# Editing a minibinder against phosphoglycolate phosphatase

The target was a phosphoglycolate phosphatase from the Bacteroidota/Chlorobiota group, or possibly one domain of it.

Target sequence: MRVLIEVPLLICDFDGTVARLHLDWRALKQRLARAAQGWGMVWDEGAGIDKNLRRLRIEKGGDAFKELCRLIAEEEAAAFDPASVHPVLYEVLRKRRSRPVGIVSSNTHAALSQIFNHSIWREITPYIVGKEDVWSGKPSPEGLLKVCHFFNIDPRNAIYVGDTELDQLAAFQAGITFVNIEQCI

The site centered on a target helix bearing E165, L166, Q168, L169 and F172. Nearby lay loop residues P139, D163 and T164, and K51 on another helix. The 65-residue binder approached mainly through its second and third helices.

Starting binder: MRDMTPEEARDFLRRHAPPPVAEAALDRFLYLSGRDGPPDVAEGVLILEFLISLERERRRAAAGQ

Structure prediction before any mutation:
């Protein structure tokens, strides 16, 4: 735990790492499919949310993409339960004080901003890179490199904490040391 | 921009890893794809290669070699 407190830049995934969001994915997909149809795009039921959103962004533009992201953000923000916050990682974040902290997540920036306004976080104010902030999500290193650039910190001096092999692959591609959250227990 | 199918993932793994490694990697790939949606074929190959390498490292460490 000491290394996570002291590393020049700590970056964390959110869902499954900092906390856990319990969404009704089927209902959300149906809601998104209806919204996409309103923009004239037929939702591909064989693809995931992210691929449909990327197609929507390309074919119908930024306003359509933002509208669907707003719908996602509404559900993600509503799904946040402070009791789900990872207690060991929370203590790391608290003990870092003003040292740089980033969030890189496939969750929306809008929801994460709202979540980090909750009083549980006190003075913890991470730099957020969410779904809206990248062209390519994990395993692309894009989000991780954006955080490093924002803080002007070399990826070799950063640690990324996540919970899946996709997080690990993103870190590997960015040249960032990866720590699995299970190792923080 | 065609998504990788589970059959394509299984076939790739059979060609590039021994059965126990391939089976472990497939289980992880299907879990991640169900959670995040299937990758396209190019991204899928990258993910599968990475999962193979991780599983090989785990098995080498477990063998004490």
């Amino acid at each position: 735990m000491r290394v996570l407190i002291e590393v020049p830049l700590l970056i964390c995934d959110f869902d499954g790492t900092v906390a856990r969001l319990h969404l009704d994915w089927r209902a959300l997909k149906q809601r998104l499919a209806r919204a996409a149809q309103g923009w004239g795009m037929v939702w591909d039921e064989g693809a995931g949310i992210d691929k449909n959103l990327r197609r929507l962004r390309i074919e119908k533009g930024g306003d359509a993409f933002k509208e669907l992201c707003r719908l996602i953000a509404e559900e993600e923000a509503a799904a946040f339960d402070p009791a789900s916050v990872h207690p060991v990682l929370y203590e790391v974040l608290r003990k870092r004080r003003s040292r740089p902290v980033g969030i890189v997540s496939s969750n929306t920036h809008a929801a994460l901003s709202q979540i980090f306004n909750h009083s549980i976080w006190r003075e913890i104010t991470p730099y957020i890179v969410g779904k809206e902030d990248v062209w390519s999500g994990k395993p692309s290193p894009e989000g991780l490199l954006k955080v490093c650039h924002f803080f002007n910190i070399d990826p070799r001096n950063a640690i990324y904490v996540g919970d899946t092999e996709l997080d690990q692959l993103a870190a590997f591609q960015a040249g960032i040391t990866f720590v699995n959250i299970e190792q923080c227990i | 921009m065609r998504d990788m199918t589970p059959e394509e993932a299984r076939d790739f793994l059979r060609r590039h890893a021994p059965p126990p490694v391939a089976e472990a990697a497939l289980d992880r790939f299907l879990y991640l794809s169900g959670r995040d949606g299937p990758p396209d074929v190019a991204e899928g190959v990258l993910i599968l290669e990475f999962l193979i390498s991780l599983e090989r490292e785990r098995r080498r460490a477990a063998a004490g070699q």

All structures here were computer models, and all binding outcomes were predictions drawn from them, not measurements. Each step edited the parent sequence, meaning the best design up to that point, and was compared with it.

## 1. L32->F and D40->R

The binder's L32, in helix 2, rested against target E165 and L166, while loop residue D40 grazed target K51. The variant was predicted to lose much of its affinity. It could not be placed reliably on the target. A phenyl ring may have crowded the leucine's space, or arginine may have repelled K51.

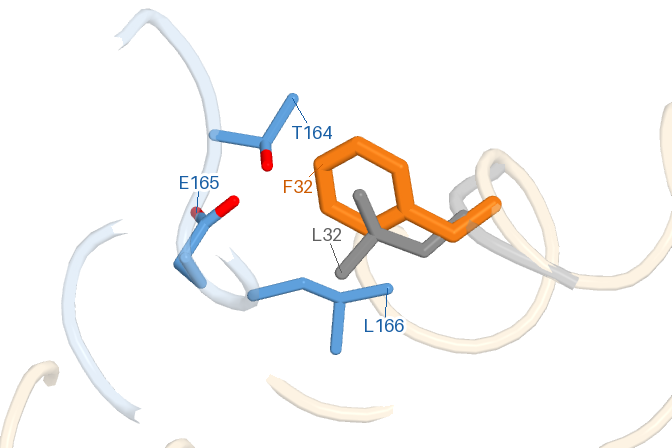
L32->F overlaid on the parent's pose near target T164, E165 and L166, with the old side chain gray, the new one orange and target residues blue. Throughout, dashed lines are the polar contacts of just the one model drawn; some don't hold up in repeat predictions, and the text doesn't count them.

## 2. D3->E and E43->K

Binder loop residue D3 formed a salt bridge with target K51, and E43, in helix 3, lay against target P139. The computation indicated far weaker binding and gave no dependable binding mode. Since D3->E kept its charge, the reversal at 43, near target K138, was the likelier cause.

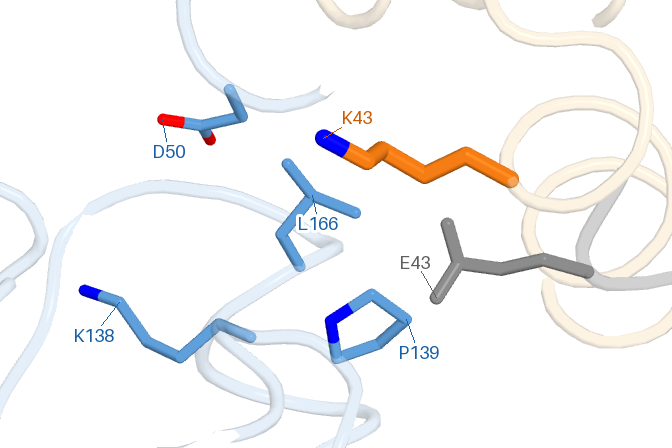
E43->K near target D50, K138, P139 and L166.

## 3. E43->P and L54->I

Both binder positions sat in helix 3, with E43 meeting target P139 and L54 meeting target E165 and Q168. Together, the edits were a major predicted setback. The complex became uncertain. Proline can disrupt a helix and isoleucine branches closer to the backbone than leucine, so either could have disturbed the fit.

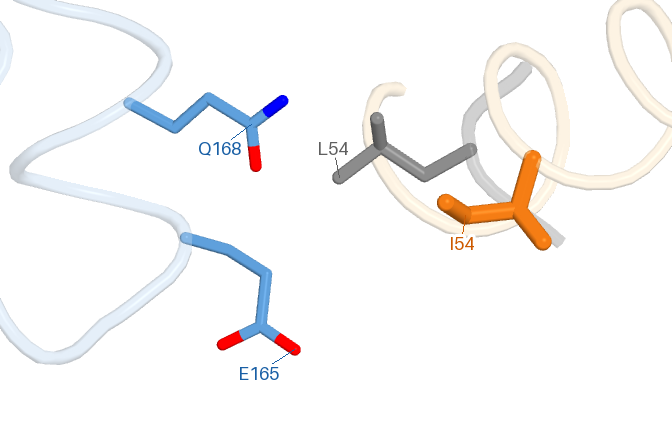
L54->I overlaid on the parent's pose beside target E165 and Q168.

## 4. E43->R and I47->W

The binder's E43 and I47, a helical turn apart, shared target P139, and I47 also reached target L166. The model suggested that this variant might well bind far less avidly. No convincing arrangement emerged. Tryptophan may have been too bulky between P139 and L166, and arginine again reversed the charge at 43.

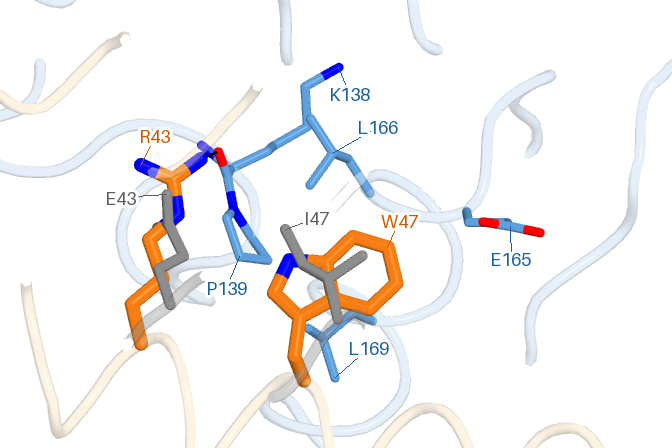
I47->W and E43->R among target K138, P139, E165, L166 and L169.

## 5. L46->Y and L51->H

In binder helix 3, L46 leaned on target L169 and L51 on target E165. On this prediction, the edits made binding much weaker. The binder's position was left unresolved. Both edits put polar rings in place of leucines, which plausibly spoiled a close nonpolar fit.

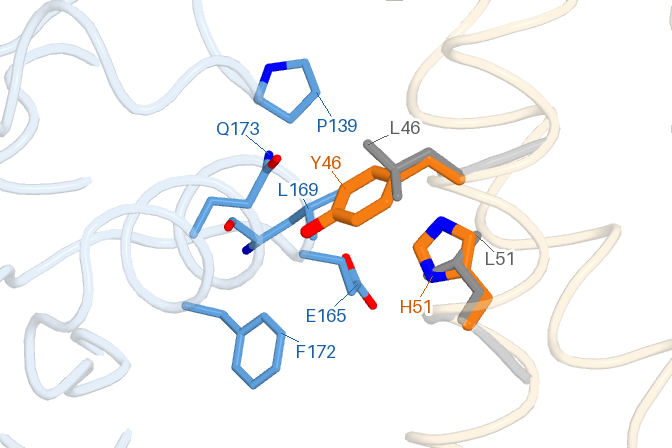
L46->Y and L51->H overlaid on the parent's pose near target P139, E165, L169 and F172.

## 6. D3->E and F50->N

The binder's D3 paired with target K51, while F50, in helix 3, spanned target Q168, L169 and F172. The variant was expected to lose affinity sharply, and its docking was unreliable. Small, polar asparagine probably could not cover the surface the ring had covered, although D3->E may have contributed.

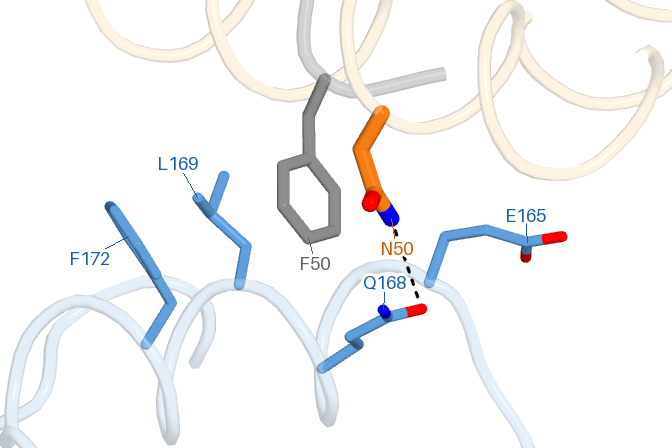
F50->N facing target E165, Q168, L169 and F172.

## 7. L32->N and R35->S

In binder helix 2, L32 contacted target E165 and L166, and R35 brushed target D163 and T164. The pair was predicted to weaken binding greatly. No trustworthy complex resulted. Losing nonpolar contact with L166, or a positive charge beside acidic D163, could have explained this.

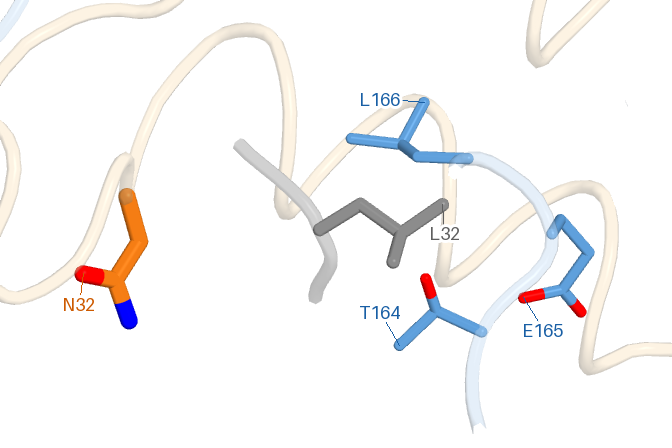
L32->N overlaid on the parent's pose beside target T164, E165 and L166.

## 8. A25->V and D36->Y

Also in binder helix 2, A25 had no lasting target contact and D36 only skimmed target L166. These edits improved predicted binding, and both entered the parent sequence.

Y36 hydrogen-bonded to target T164 and settled against T164 and L166, while V25 stayed off the interface. Tyrosine likely suited this spot by offering a ring and a hydroxyl while removing a negative charge near an acidic patch. Its effect was not separated from that of V25.

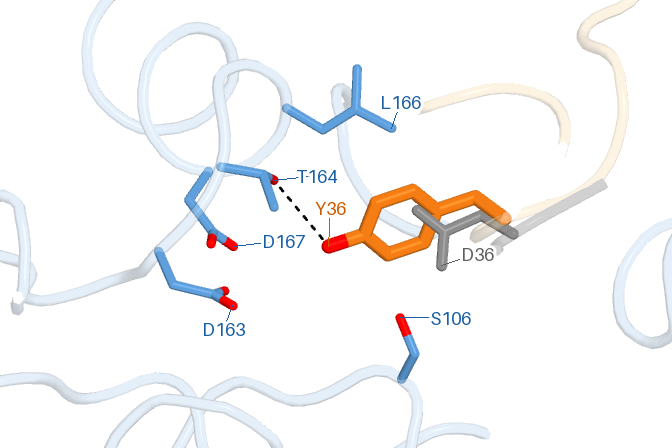
D36->Y among target S106, D163, T164, L166 and D167.

## 9. L32->I and R35->K

In the updated parent sequence, L32 touched target T164, E165 and L166, and R35 formed a salt bridge with target D163. With these edits, the binder was expected to hold on far less tightly. K35 kept the bridge, and I32 kept E165 and L166 but lost T164. Exact side-chain shape may have mattered, though the contacts hardly explained so large a drop.

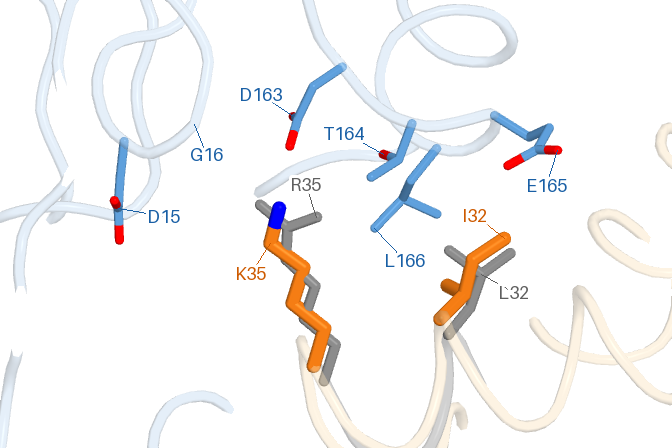
L32->I and R35->K near target D163, T164, E165 and L166.

## 10. V45->E and I47->V

In binder helix 3, V45 made no persistent target contact, while I47 lay against target P139 and L166. On this prediction, binding was about the same, and neither edit was kept. E45 remained clear of the target, and V47 retained L166 but lost P139. A smaller nonpolar side chain seemed sufficient at 47.

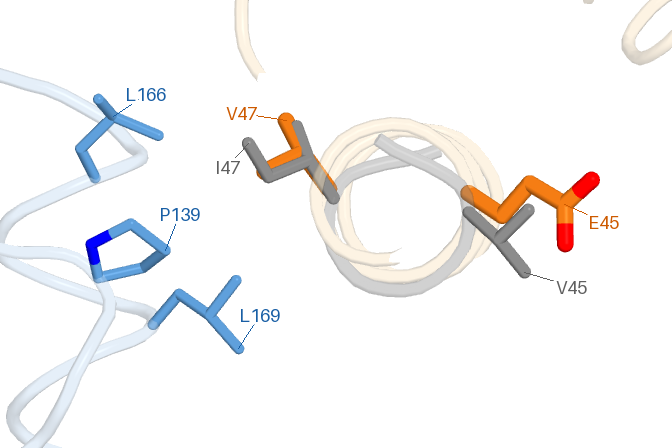
I47->V and V45->E with target P139, L166 and L169.

## 11. P39->K and F50->N

Binder loop residue P39 lightly touched target K51, and F50 covered target Q168, L169 and F172. The variant was predicted to suffer a large loss of affinity. The model found no secure placement. F50->N had now fared badly with two different partners, suggesting that the ring mattered, although K39 could also have repelled K51.

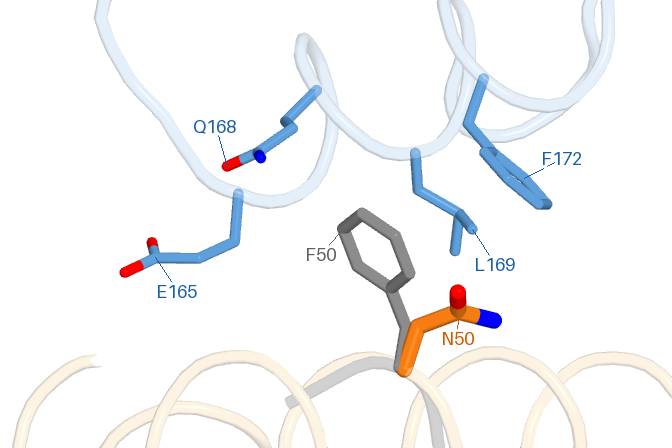
F50->N beside target E165, Q168, L169 and F172.

## 12. V21->A and D27->S

Neither V21 nor D27, both in binder helix 2, touched the target consistently. The computation pointed to stronger binding, and both edits were carried forward. A21 and S27 also stayed off the interface, so contacts did not explain the gain. An indirect effect on the binder's fold or charge was possible.

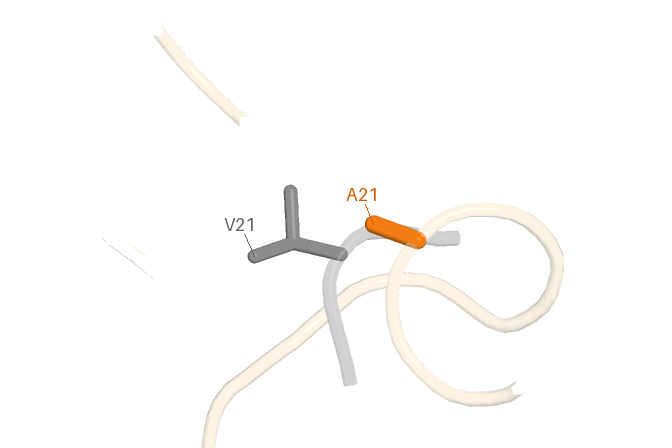
V21->A, with no target residue near enough to draw.

## 13. E43->L and I47->K

The binder's E43 rested on target P139, and I47 on P139 and L166. The edits were a severe setback for modeled binding. The complex was poorly defined. Lysine probably put a charge against a nonpolar patch that had accepted valine, and losing the acid at 43 may have added to the cost.

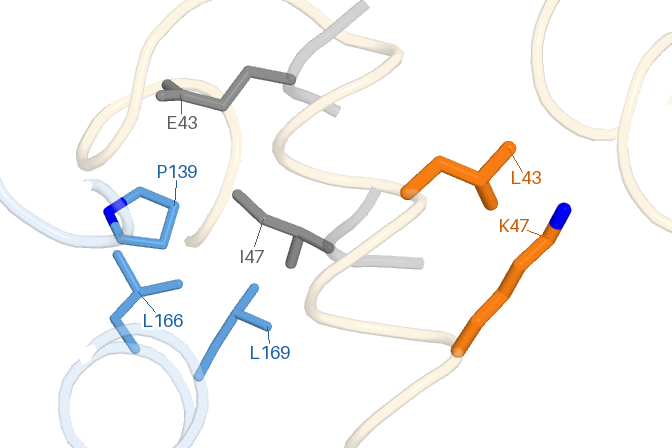
I47->K and E43->L overlaid on the parent's pose near target P139, L166 and L169.

## 14. D3->T and S53->F

The binder's D3 lay against target K51 and formed a salt bridge with it, while S53, in helix 3, had no regular target contact. The model suggested more avid binding, and both edits joined the parent sequence. T3 still touched K51 without the bridge, and F53 gained no stable contact. The bridge thus appeared dispensable, but the contacts left the improvement unexplained.

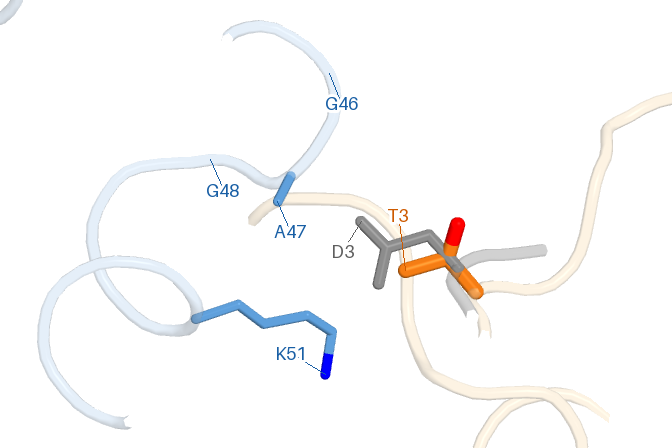
D3->T near target G46, A47, G48 and K51.

## 15. R28->K and R35->L

These arginines in binder helix 2 formed salt bridges, R28 with target E165 and R35 with target D163. On this prediction, the edits made binding far weaker. K28 kept its bridge and lay against E165, but L35 lost hold of the target, and binder L32 lost contact with E165. The missing D163 bridge was a plausible cause, although step 9 suggested that keeping it was not enough.

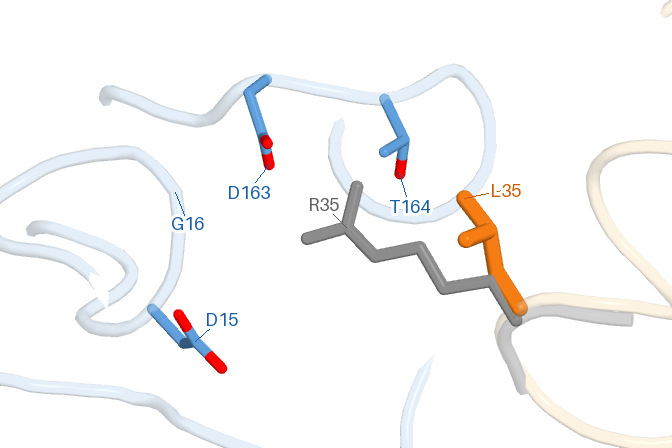
R35->L near target D15, G16, D163 and T164.

## What this target wanted from a binder

The best design came from step 14 and carried D3->T, V21->A, A25->V, D27->S, D36->Y and S53->F. Its interface was modeled with confidence, and its predicted binding was far better than the starting binder's.

Final binder: MRTMTPEEARDFLRRHAPPPAAEAVLSRFLYLSGRYGPPDVAEGVLILEFLIFLERERRRAAAGQ

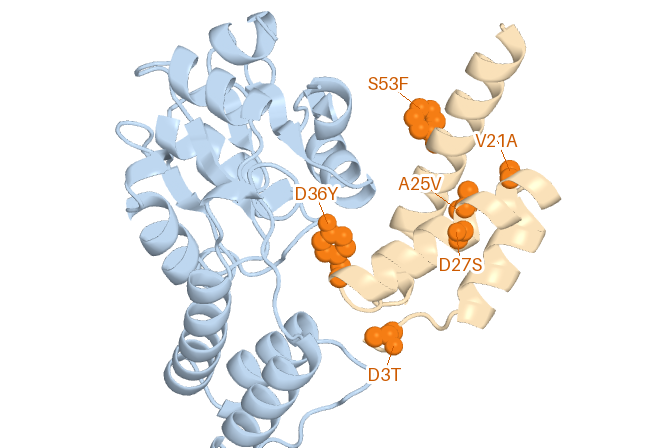
The final complex, with the target pale blue, the binder pale orange and side chains that differ from the start as orange spheres.

Because edits came in pairs, preferences at single positions remained inferences. In binder helix 2, the predictions favored arginines at 28 and 35 opposite target E165 and D163, leucine at 32 against target T164, E165 and L166, and tyrosine at 36 hydrogen-bonding to T164.

In binder helix 3, they favored a nonpolar face: F50 across target Q168, L169 and F172, leucines at 46, 51 and 54 along the same target helix, and isoleucine or valine at 47 against target L166. They also favored keeping E43 beside target P139. In the binder's loops, T3 met target K51 without needing a charge, and P38 touched target A47.

The predictions argued against polar or bulkier replacements on the nonpolar face, and against replacing binder L32, R35 or E43, since every variant that did so fared much worse.